Designing a minibinder against a prepilin-type protein

The surface we are concerned with is made of a helix, neighbouring strands and a connecting loop. It belongs to a prepilin-type cleavage/methylation domain-containing protein from Alphaproteobacteria.

Here is the target: MILALGLILSLQAVTQARHAAAMAWEVRRAHTLLTHLMESAPRSFDEQQGDSDGFSWRVEVQLTGAERPVEVCRRSTTLTNIRSGRNYSAATLEACPPADPA

And here is the 87-residue starting binder: SEEYKKAKRAIERAFKVVEREMREMERENPDQSRKFRRLGRRFRALKKLLKTASEETLPRIAALLLRLLRMSLFPVTPDDDPPAAAA

Here is the predicted structure of the unmutated complex.
Amino acid sequence: MILALGLILSLQAVTQARHAAAMAWEVRRAHTLLTHLMESAPRSFDEQQGDSDGFSWRVEVQLTGAERPVEVCRRSTTLTNIRSGRNYSAATLEACPPADPA
Amino acid sequence: SEEYKKAKRAIERAFKVVEREMREMERENPDQSRKFRRLGRRFRALKKLLKTASEETLPRIAALLLRLLRMSLFPVTPDDDPPAAAA
């Protein structure tokens, strides 16, 4: 009885450790991809999207109400883990992209 | 001049927008309060320069504000929903 309880508790601890490691790795991957997208995505008001590293991603740029000469935009990136549905997001403030020819 | 007043008001509005956005993002990311405070000090220093800026100095202040913004200020907050709930 005591040995069986000890085995069950040990298996539970191993399972929880594996879940924590997997989550930490996913968060690290998500953060890396978000950083790359925040830095490398084209500077455009057009919404950008794609798939990478098991994530579906979207980048959008929104006006914040500031005007020339200091147009401030919010760049927002959202990732969704395709398998789990877990979401990650990041945002930054930046100079607005050039206006597109309408 | 009217051009000076117009430009200064636009820059002041930009400072208000940045203040609002930084407060909201800091509220959403309390574990990064030190980063937001550090950026806030640089932001406030630039705001002081705006108060005494000449017409020739305004474009430089605007450029400096925009350069301060081009930083990865606001890292990720994972979805708070449990992963098992999915979506």

Every structure and every change in binding that follows was computed, not measured. Each trial altered the parent sequence, meaning the best design up to that point.

Trial 1. We began with L73F, in a binder loop. The starting design had no reliably modelled position on the target, so L73 had no contacts to assign. The variant was predicted to associate about as readily as the parent sequence, and was not kept. Its placement remained uncertain.

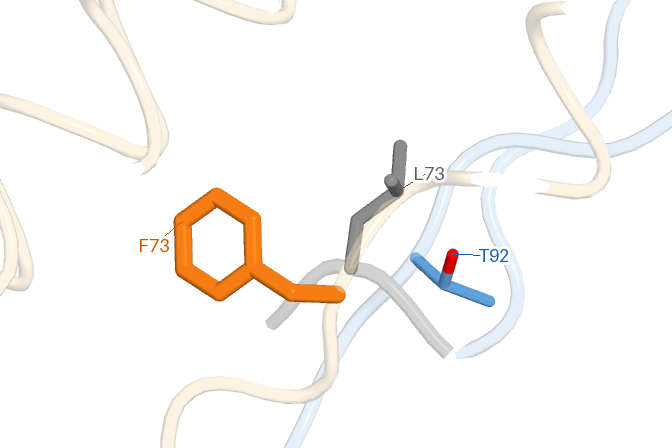
L73F near target T92, with the old side chain in gray, the new one in orange and target residues in blue. Throughout, dashed lines are the polar contacts of just the one model drawn; the discussion ignores those that don't recur across predictions.

Trial 2. L73G removed the side chain from that same unplaced leucine. This was predicted to reduce affinity, and was dropped. Glycine may have loosened the loop, but there was no dependable complex in which to check.

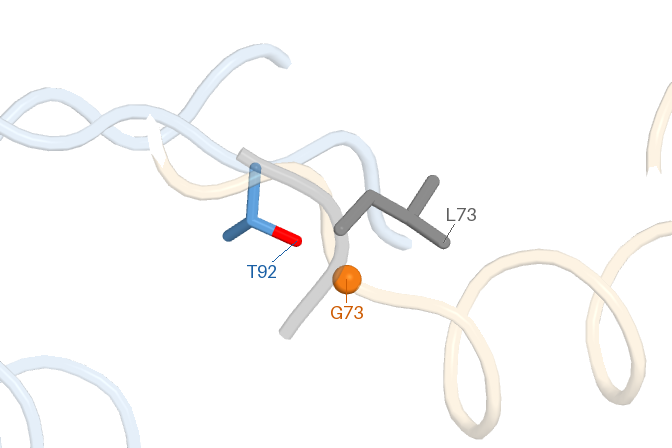
L73G near target T92.

Trial 3. Next came A10Y in the binder's first helix, V76Y in its strand and T77M in the following loop, all at positions without known partners. Predicted affinity fell, and we kept none of them. The docking stayed unresolved, leaving the loss unexplained.

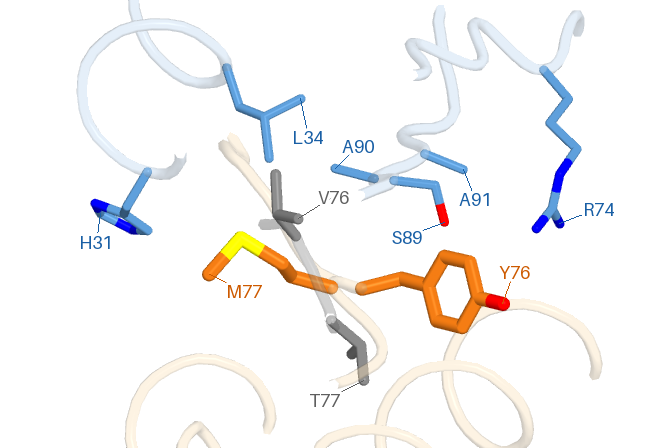
V76Y and T77M near target H31, L34, R74 and S89 to A91, with the old binder overlaid on the new pose.

Trial 4. S72L replaced a small polar residue in the binder's third helix, again with no established contacts. The variant performed worse than the parent sequence in the prediction and was discarded. It too lacked a trustworthy binding mode.

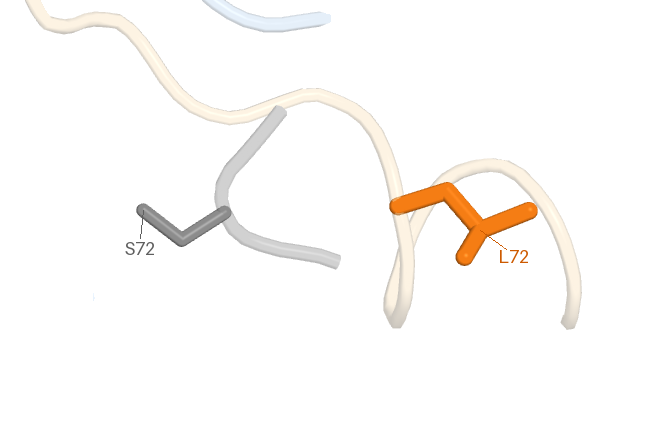
S72L, with the old binder overlaid on the new pose and no target residue close enough to draw.

Trial 5. A86W put a large ring near the binder's C-terminus, where the alanine had no defined partner. With it in place, the binder roughly matched the parent sequence in predicted affinity. The placement was still unclear, and we stayed with the starting design.

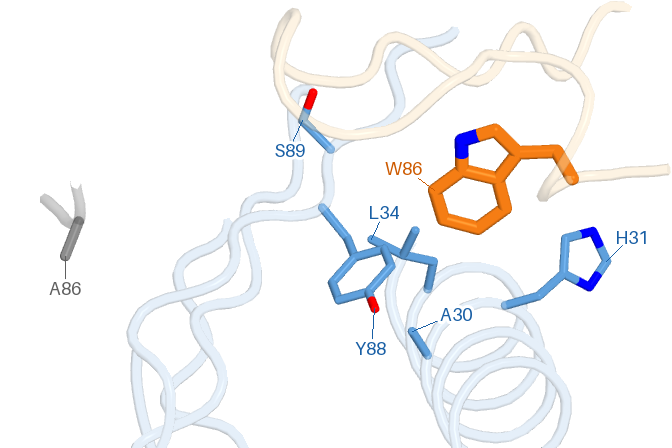
A86W near target A30, H31, L34, Y88 and S89, with the old binder overlaid on the new pose.

Trial 6. We then had L69M in the third helix, P75F in the strand and D81M in the tail, none at a position with assignable contacts. This variant was predicted to associate far more readily, and became the parent sequence.

Now there was a well-defined complex. Binder M69 lay against target V72, L93 and E94, with a backbone hydrogen bond to T92. F75 rested on target H31, L34 and A90, and M81 on M23, V27 and Y88. Covering these largely nonpolar patches plausibly helped, as might freeing the strand of a proline, but no single substitution could take the credit.

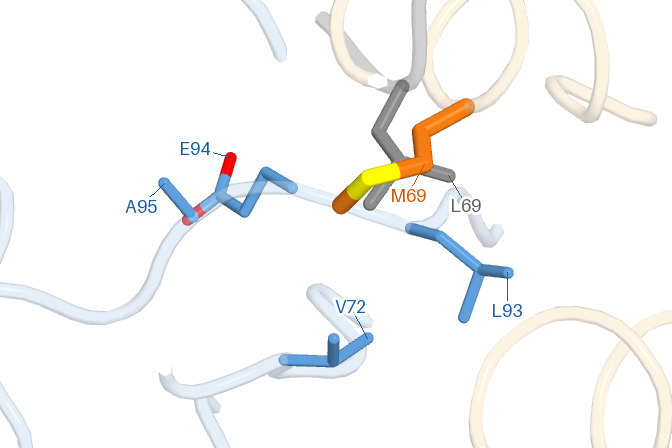
L69M beside target V72, L93, E94 and A95.

Trial 7. R20Q shortened a first-helix arginine that hydrogen-bonded to the backbone of target T64. The substitution was predicted to preserve affinity, and was not adopted. The glutamine made no lasting contact, suggesting that this hydrogen bond contributed little.

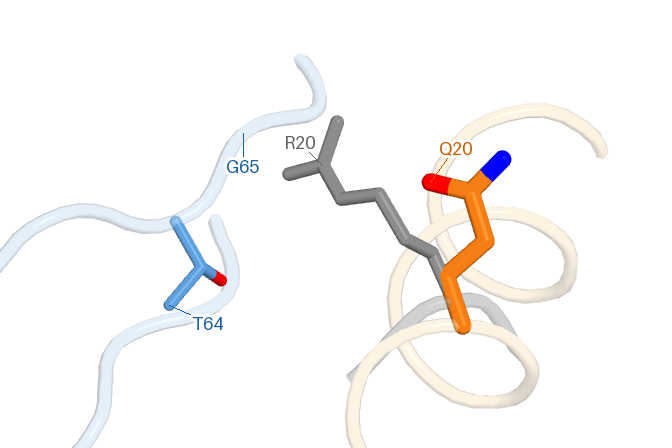
R20Q beside target T64 and G65.

Trial 8. A10S, R70G and F75H arrived together. Binder A10 had grazed target P69, R70 had brushed T92 and L93, and F75 had rested on H31, L34 and A90. Predicted affinity was reduced, so the parent sequence stood.

S10 hydrogen-bonded to the backbone of target E67 and R68, while G70 and H75 kept their predecessors' neighbours. Elsewhere, binder R13 lost its salt bridge to target E67, and P78 left N87. A more polar ring or a glycine in the helix might have been costly; we could not separate the effects.

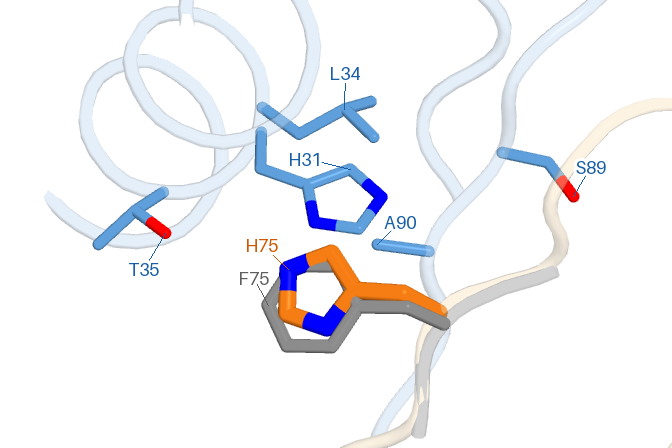
F75H among target H31, L34, T35, S89 and A90.

Trial 9. A7L enlarged a first-helix alanine that had no consistent contact with the target. The variant performed better in the prediction and became the parent sequence. Leucine reached target P69, although binder M81 lost touch with M23. The longer nonpolar side chain probably helped by covering the proline ring.

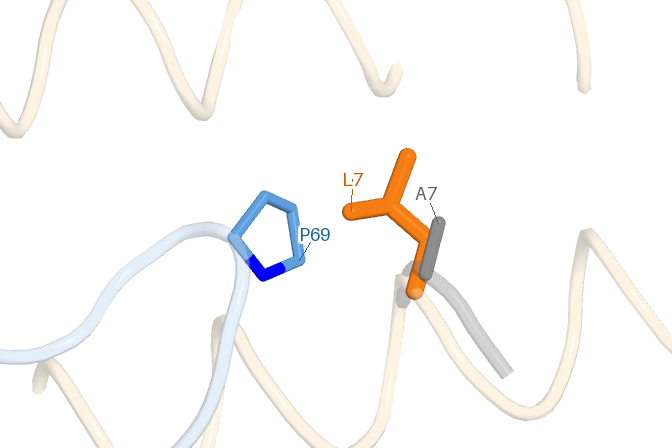
A7L beside target P69.

Trial 10. F74I changed a binder strand residue that leaned on target A91 and shared a backbone hydrogen bond with it. The binder was predicted to match the parent sequence, which we retained. Isoleucine kept both interactions, though binder M25 lost contact with target T92. The aromatic ring seemed dispensable.

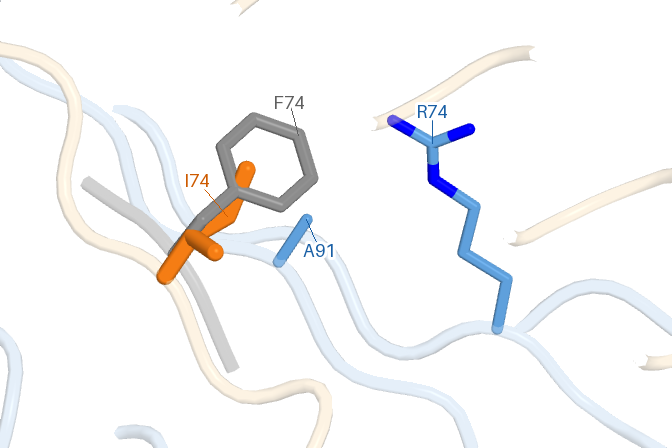
Binder F74I beside target R74 and A91.

Trial 11. E21A trimmed a first-helix glutamate lying against target T64 and L93. The variant was predicted to associate less readily, and was set aside.

Alanine reached only L93, and contacts shifted along the helix. Binder L7, A10 and V17 left target P69, E67 and T64, respectively. Meanwhile R13 hydrogen-bonded to the R68 backbone, K16 formed a salt bridge with E67, and V17 met E67 too. The glutamate's length may have helped seat the helix.

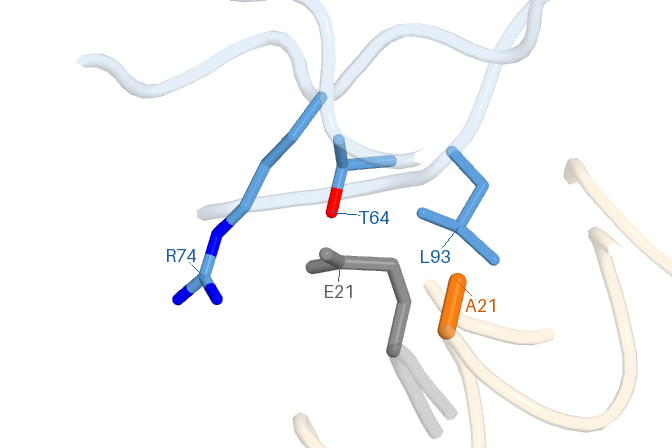
E21A among target T64, R74 and L93.

Trial 12. K6R exchanged positive side chains early in the first helix, where lysine only skimmed target E67. It was predicted to leave affinity about the same, and was not carried forward. Arginine found no steady partner, while binder V18 picked up target L93. Position 6 appeared peripheral.

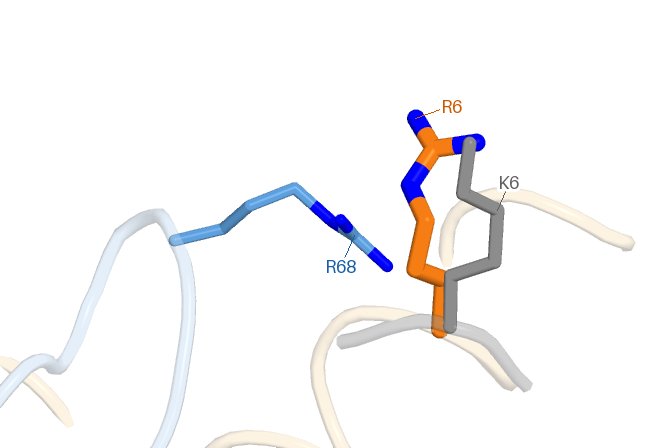
K6R near target R68.

Trial 13. Here we combined L7A, V17Y and F75N. Binder L7 had covered target P69, V17 had nestled against T64, G65, A66 and V72, and F75 had met H31, L34 and A90. Predicted affinity dropped sharply, and the set was rejected.

The complex could no longer be modelled reliably. L7A undid an earlier gain, tyrosine may have crowded the target loop, and asparagine offered little nonpolar surface, but their shares of the loss were unknown.

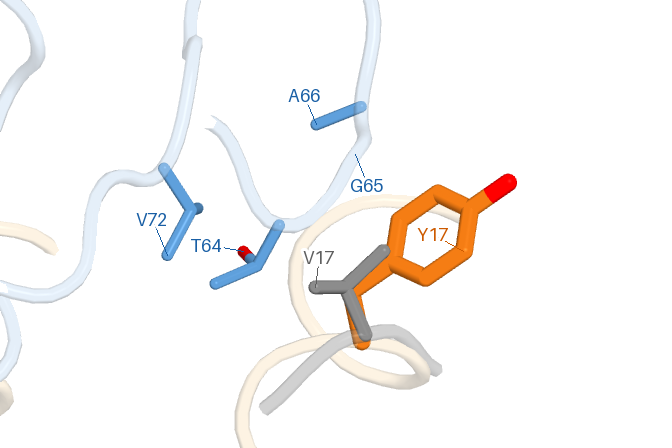
V17Y beside target T64, G65, A66 and V72.

Trial 14. F75S, on its own, replaced the ring lying on target H31, L34 and A90. The variant performed far worse in the prediction and was abandoned.

Serine made only glancing contact with target S89 and A90. Binder R70 and S72 lost their hydrogen bonds to T92, and S72 also lost its bond to the L93 backbone. R70 came near the like-charged target R43. Binder V18 gained L93 and E21 formed a salt bridge to target R74, evidently without compensating. The ring probably anchored this region, consistent with the losses in variants carrying histidine or asparagine here.

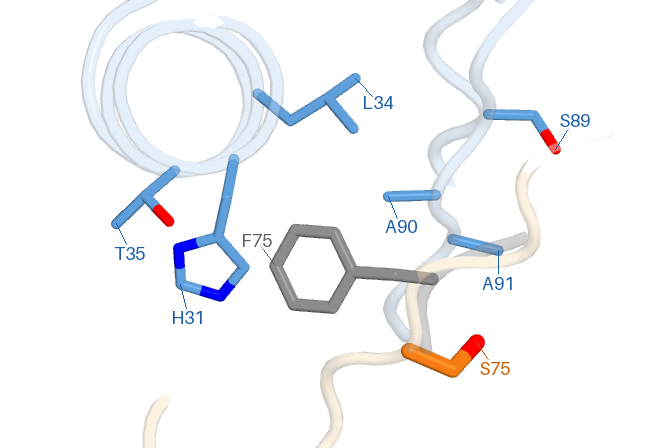
F75S among target H31, L34, T35 and S89 to A91.

Trial 15. A10H, R70M and S72F were made together. Binder A10 had sat against target E67. R70 had touched E94 and made backbone hydrogen bonds with T92 and L93, while S72 had hydrogen-bonded to T92 and the L93 backbone. The binder fell far below the parent sequence in predicted affinity, and was not kept.

No dependable arrangement survived. Losing the serine hydroxyl may have mattered, since leucine there had also fared worse, but the other substitutions could equally have contributed.

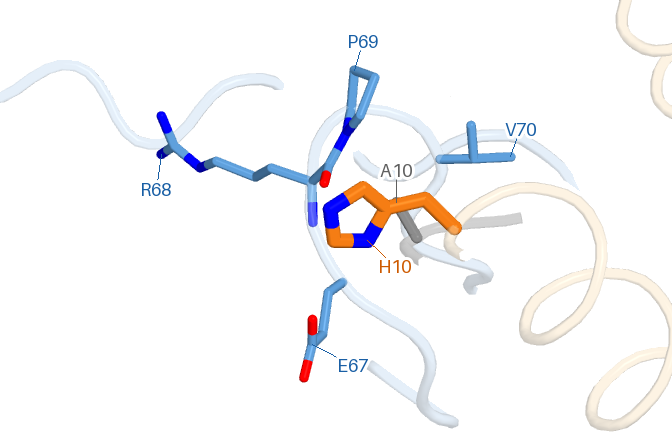
A10H beside target E67, R68, P69 and V70.

Trial 16. F74V returned to the binder phenylalanine that touched target A91 and bonded to its backbone. The variant was predicted to associate more readily, and became the parent sequence.

Valine kept the backbone bond but gave up the packing against A91. Binder F75 gained target T35, M81 gained M23 and R86, and M25 lost T92. Isoleucine also favors strands yet had brought no gain, so perhaps valine's smaller size let neighbouring residues settle closer.

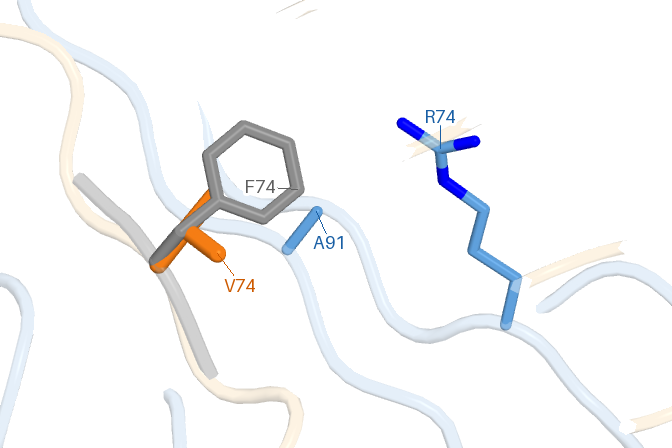
Binder F74V beside target R74 and A91.

The best design overall carried A7L, L69M, F74V, P75F and D81M, and was predicted to bind far better than the start: SEEYKKLKRAIERAFKVVEREMREMERENPDQSRKFRRLGRRFRALKKLLKTASEETLPRIAALLLRLMRMSLVFVTPDDMPPAAAA

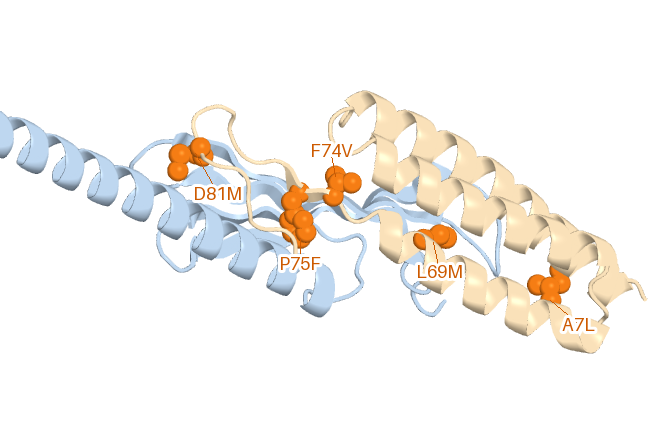
The final complex, with the target in pale blue, the binder in pale orange and side chains that differ from the start as orange spheres.

So what does this target want? The predictions favor a short binder strand, with positions 74 and 76 hydrogen-bonded to the backbone of target A91 and S89. They favor valine at 74 and, most clearly, phenylalanine at 75, covering target H31, L34, T35 and A90. On either side, binder M69 lies on target V72, L93 and E94, and M81 on M23, E26, V27 and R86, although neither methionine was tested alone.

Along the first helix, the predictions favor leucine at 7 against target P69 and a side chain as long as glutamate at 21. Binder positions 6 and 20 appear more forgiving. They argue against polar replacements for F75, alanine at 21 and, less firmly, glycine at 73 or bulk at 10, 17 and 72.